User: What chemical problem does the site on UPF0102 protein HY568_06310, a bacterial protein, pose for a 64-residue minibinder?

The target sequence is: MWRERAARCGERIAEEFLTLRGCDIVDRNVRVGRGEIDLVARDQGQVVFVEVKFRTAGGRGTALDAVTFRKREDVGRAAAGYLARRGLCDRPVRFDVIGITWRADGSELLVQHVPNAYAGGRSQFF

The starting binder is: MKKAKGSLSAFLSLEGGVEIKAKEGPKAFELSIKANKKKAKDPIEAYRKNRKQIKEVIKKVRKR

Model: The site combines an exposed strand edge with a helix bearing both greasy and charged side chains, so a binder must satisfy backbone hydrogen bonds, cover hydrophobic surface and accommodate charge. Initially, the binder's third strand pairs with target residues Ser107 to His113, while its second helix lies against target Ile13, Glu16, Phe17, Leu20 and Trp102. All structures and outcomes here are computed from models of the interface, not measured.

User: Each step mutates the best binder so far, the incumbent. What does Ile33Val/Asp42Phe do?

Model: Predicted binding is essentially unchanged, so the starting design stays. Val33 keeps the backbone hydrogen bond to target Leu109, which needs no particular side chain. In the binder's loop, Phe42 gives up the aspartate's salt bridge to target Arg5, suggesting that this bridge is dispensable.

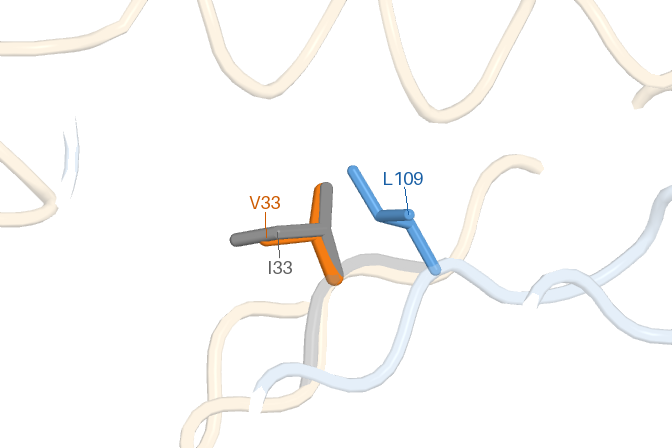
Ile33Val beside target Leu109, with the old side chain gray, the new one orange and target residues blue. Dashes in these pictures mark polar contacts in a single prediction; the text follows the consensus of the predictions, so the two can differ.

User: And Phe29Leu/Lys63Arg?

Model: The pair is predicted to diminish binding sharply and is dropped. On the binder's pairing strand, Leu29 retains phenylalanine's packing against target Phe17 and Arg21 and its backbone bond to His113. Loop position 63 has no lasting target contact with either residue. That makes position 29 the likelier cause, though this step cannot separate them.

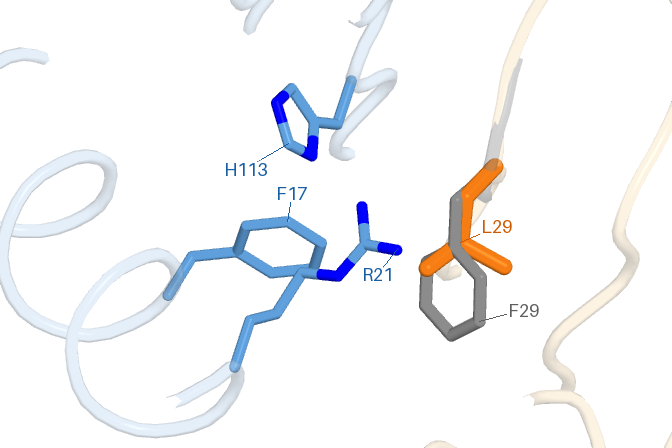
Phe29Leu with target Phe17, Arg21 and His113.

User: What about Asp42Glu/Tyr47Asp?

Model: These mutations are predicted to diminish binding greatly, and neither is kept. Tyr47, on the binder's helix, lies against target Ile13, Glu16, Leu20 and Leu109 and hydrogen-bonds to the backbone of Ile13 and Phe17. Asp47 holds none of this, Glu42 loses the bridge to target Arg5, and the binder shifts. Since losing that bridge was tolerated earlier, the probable culprit is replacing a large ring with a small anion beside a greasy, partly acidic surface.

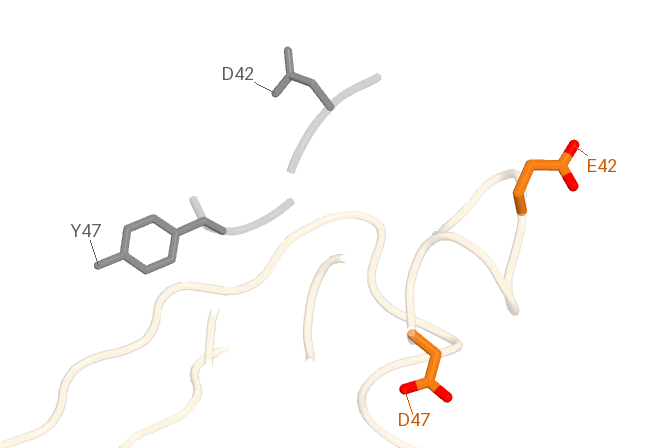
Tyr47Asp and Asp42Glu, with the old binder overlaid on the new pose and no target residue near enough to draw.

User: How does Lys34His fare?

Model: It leaves predicted binding about level, and Lys34 stays. Both side chains rest against target Glu108 from the binder's strand without a salt bridge, so lysine's charge appears to add little.

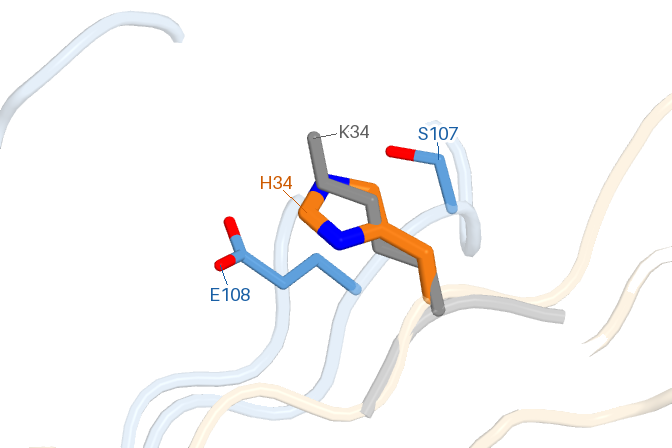
Lys34His near target Ser107 and Glu108.

User: What about Phe29Leu alone?

Model: By itself it is predicted to diminish binding sharply, so Phe29 remains. Leucine again reaches the same target residues, but binder Tyr47 loses its hydrogen bonds and binder Arg48 its salt bridge to target Glu16. A flat aromatic ring plausibly fits against target Phe17 and Arg21 better than a branched chain, helping to seat the whole binder.

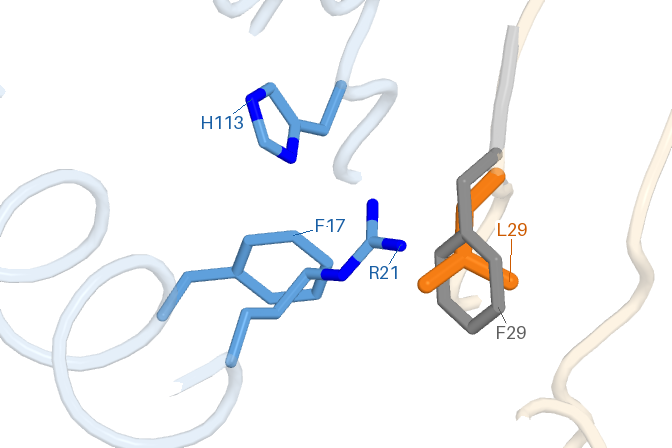
Phe29Leu on its own, with target Phe17, Arg21 and His113.

User: And Ile44Leu?

Model: This mutation is predicted to boost binding and enters the incumbent. The helix side chain moves from target Ala6, Ile13 and Trp102 to Cys9 and Arg12. Binder Leu31, Ile33 and Lys39 gain packing on target Val111, Leu109 and Gly106, respectively, while binder Pro43 leaves Gly106, Glu108 and Leu109. The benefit may come from this wider resettling.

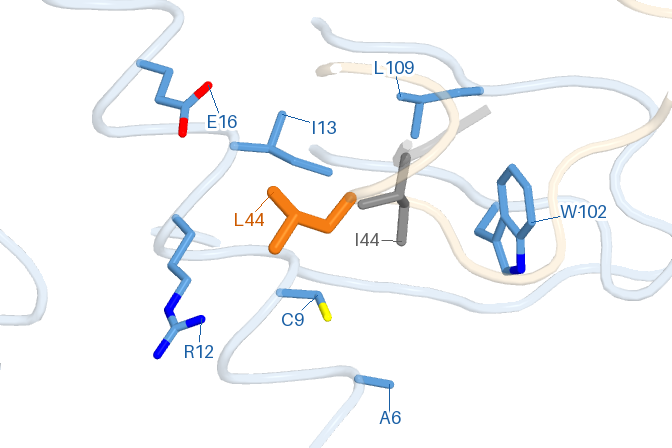
Ile44Leu among target residues including Ala6, Cys9, Arg12, Ile13 and Trp102.

User: What happens with Pro43Asn?

Model: It is predicted to diminish binding, so proline stays. Near the start of the binder's helix, Pro43 now sits against target Phe54 and Trp102. Asparagine instead touches target Glu108 and hydrogen-bonds to the Gly106 backbone, while binder Ala35 loses its backbone bond to target Ser107. The new polar contact apparently cannot repay the lost aromatic packing and strand pairing.

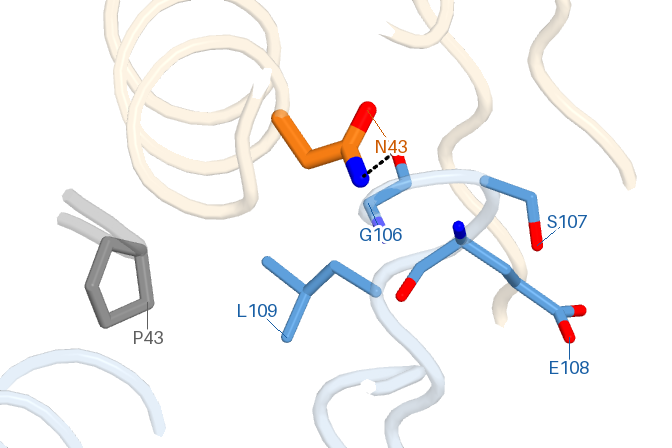
Pro43Asn near target Gly106 to Leu109, with the old binder overlaid on the new pose.

User: And Glu30Thr/Ala46Phe?

Model: Together they are predicted to boost binding, and both join the incumbent. On the strand, Thr30 gives up glutamate's hydrogen bond to target Gln112 and only grazes that region. On the helix, Phe46 extends alanine's contact with target Trp102 to Leu109 as well. Binder Ala40 also gains packing on Trp102 and a backbone bond to target Gly106. Better hydrophobic coverage is a reasonable explanation, but neither mutation is tested alone.

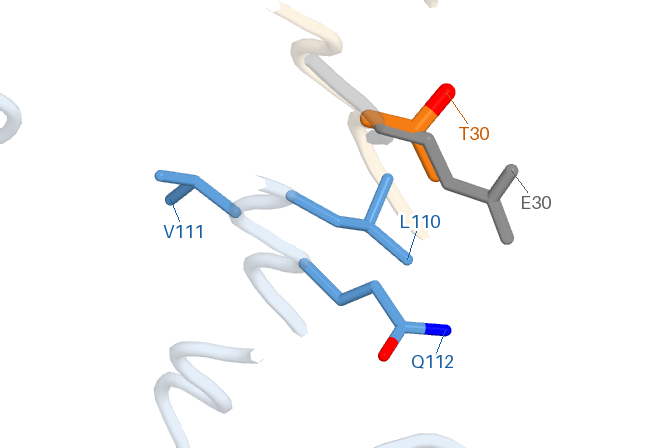
Glu30Thr beside target Leu110, Val111 and Gln112.

User: What does Phe29Leu/Leu31Tyr do?

Model: A large drop in binding is predicted, and the incumbent stands. Leu29 keeps its backbone bond but no longer packs against target Phe17 or Arg21. Its strand neighbor Tyr31 still touches Phe17 and hydrogen-bonds to Arg21, but loses leucine's packing on target Val111. This ring evidently does not compensate for the one removed, though its own effect is unknown.

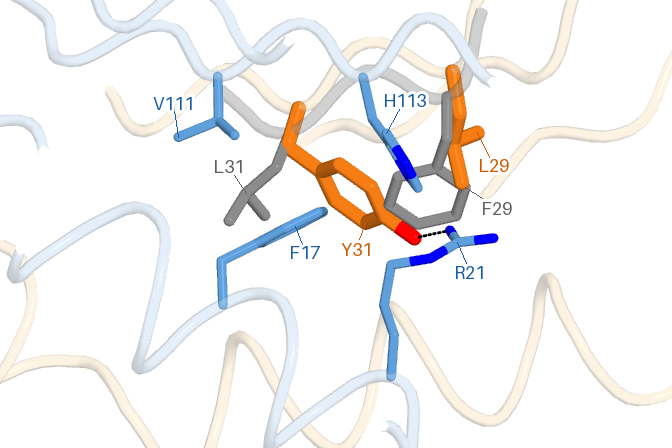
Leu31Tyr and Phe29Leu with target Phe17, Arg21, Val111 and His113.

User: How about Leu44Val?

Model: Predicted binding hardly moves, and Leu44 is retained. Valine keeps target Cys9 and exchanges Arg12 for Ile13. Both side chains reach Cys9, as the original isoleucine does not, so that contact may matter more than size.

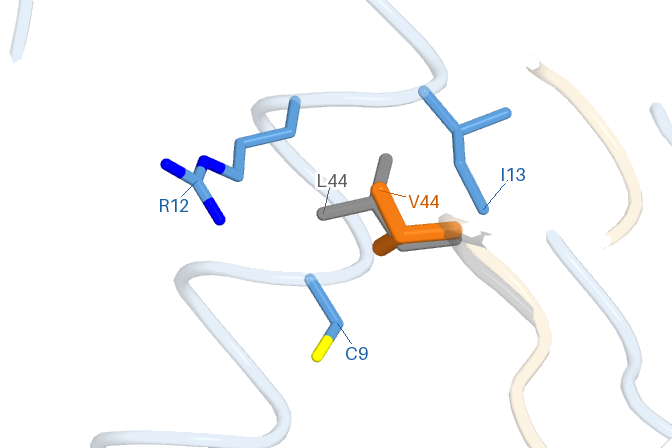
Leu44Val with target Cys9, Arg12 and Ile13.

User: And Pro43Leu?

Model: The change is predicted to diminish binding and is set aside. Leucine keeps target Phe54 and Trp102 and adds Ile13 and Leu109, but binder Leu44 loses target Arg12 and binder Tyr47 its bond to the Phe17 backbone. With both polar and greasy replacements falling short, proline's compact, rigid ring may be what positions this helix.

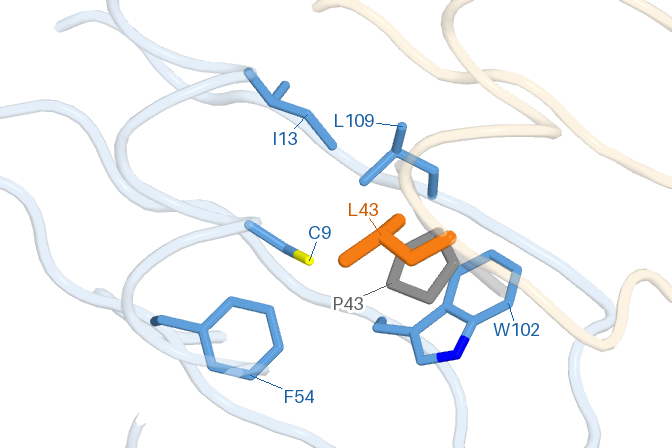
Pro43Leu with target Cys9, Ile13, Phe54, Trp102 and Leu109.

User: What about Glu24Gln/Ala35Glu?

Model: This pair is predicted to diminish binding, so neither carries forward. Gln24, on the binder's second strand, forfeits glutamate's salt bridge to target Arg21. Glu35 keeps the backbone bond to target Ser107 but loses alanine's packing there, and binder Lys39 comes away from target Gly106 and Ser107. Either mutation could be responsible.

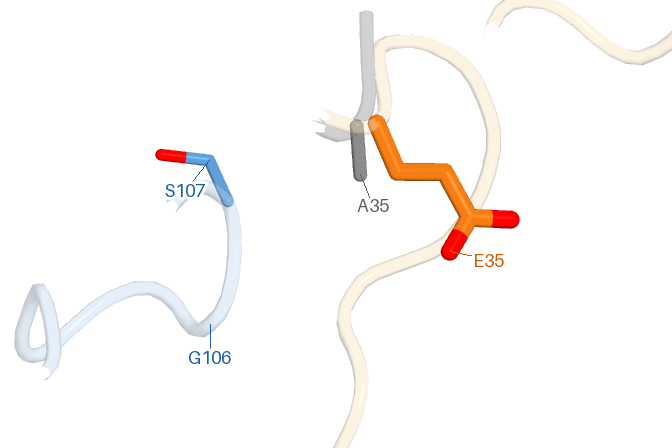
Ala35Glu beside target Gly106 and Ser107.

User: And Lys39Gln/Arg48Lys?

Model: Weaker binding is predicted, leaving the incumbent in place. Gln39 lets go of target Gly106 and Ser107, and neighboring binder Ala40 loses its hold on target Trp102 and Gly106. On the helix, Lys48 only brushes target Glu16, where arginine forms a salt bridge. Both loop and helix lose contacts, so the cause is unresolved here.

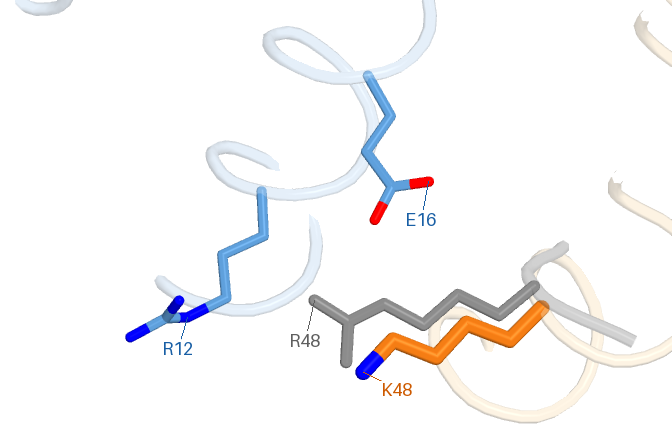
Arg48Lys with target Arg12 and Glu16.

User: What does Arg48Glu/Ile58Leu do?

Model: The combination is predicted to diminish binding and is discarded. Glu48 replaces the salt bridge to target Glu16 with two neighboring negative charges. Farther along the binder's helix, Leu58 covers target Phe17 and Leu20 just as isoleucine does. Repulsion is the likelier explanation, although it is not isolated.

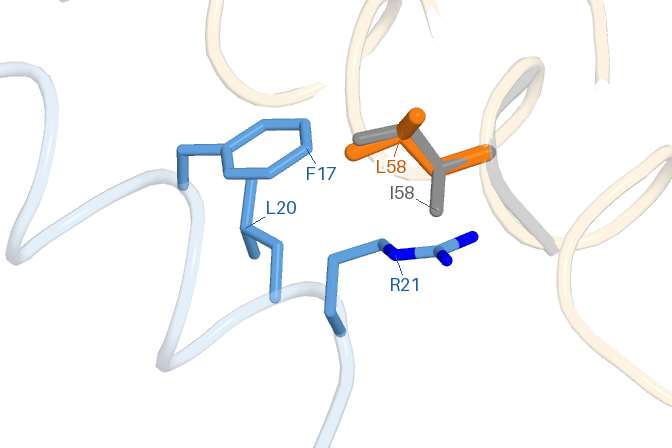
Ile58Leu with target Phe17, Leu20 and Arg21.

User: How does Ala28Asn fare?

Model: It makes no appreciable difference to predicted binding, so Ala28 stays. This binder loop position goes from skimming target His113 and Val114 to resting on Val114, a peripheral contact that seems to contribute little.

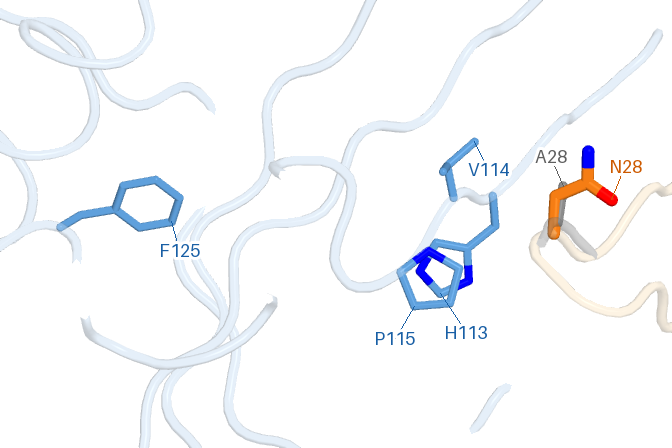
Ala28Asn near target His113, Val114, Pro115 and Phe125.

User: And Arg48Lys alone?

Model: Binding is predicted to stay about the same, and Arg48 is kept. Lysine loses the salt bridge to target Glu16 but also avoids arginine's closeness to the positive target Arg12, and these effects may offset. This points to Lys39Gln as the likelier liability in the earlier pair.

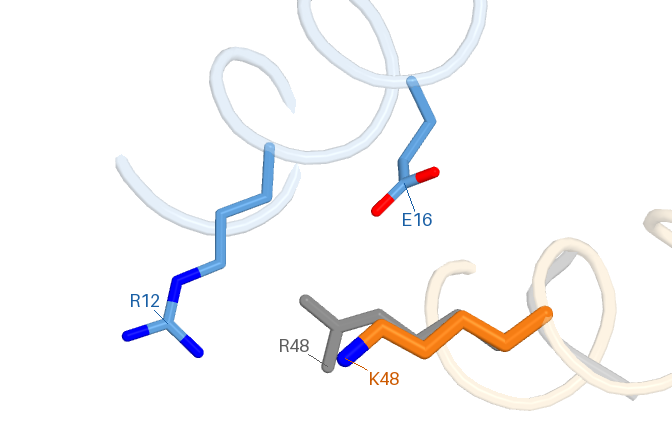
Arg48Lys on its own, with target Arg12 and Glu16.

User: Which design comes out best overall?

Model: The one carrying Glu30Thr/Ile44Leu/Ala46Phe, which has a confidently modelled interface and is predicted to bind better than the start.

Its sequence is: MKKAKGSLSAFLSLEGGVEIKAKEGPKAFTLSIKANKKKAKDPLEFYRKNRKQIKEVIKKVRKR

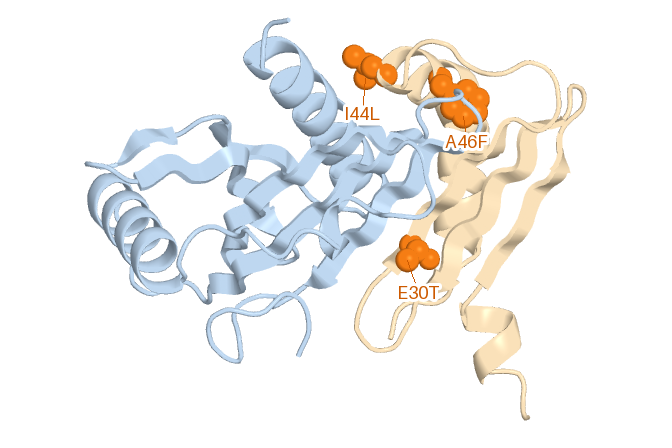
The final complex, with the target pale blue, the binder pale orange and side chains that differ from the start as orange spheres.

User: So what does this target want from a binder?

Model: The predictions favor a strand paired with the target's edge through binder positions 29, 31, 33 and 35, alongside a helix covering the hydrophobic patch. They favor aromatic binder residues at 29, against target Phe17 and Arg21, and probably at 47, against Ile13, Glu16, Phe17 and Leu109. They prefer binder Pro43 against target Phe54 and Trp102, and leucine or valine at 44 reaching target Cys9. Binder Phe46 over target Trp102 and Leu109 is favored in combination with Thr30.

Around that core, they support keeping binder Lys39 against the target's loop, arginine or lysine at 48 and, less certainly, Glu24 and Ala35. Binder positions 28, 33, 34 and 42 tolerate the replacements tried. The predictions argue against leucine at 29, asparagine or leucine at 43 and, on evidence from paired mutations, acidic side chains at 47 or 48, near target Glu16.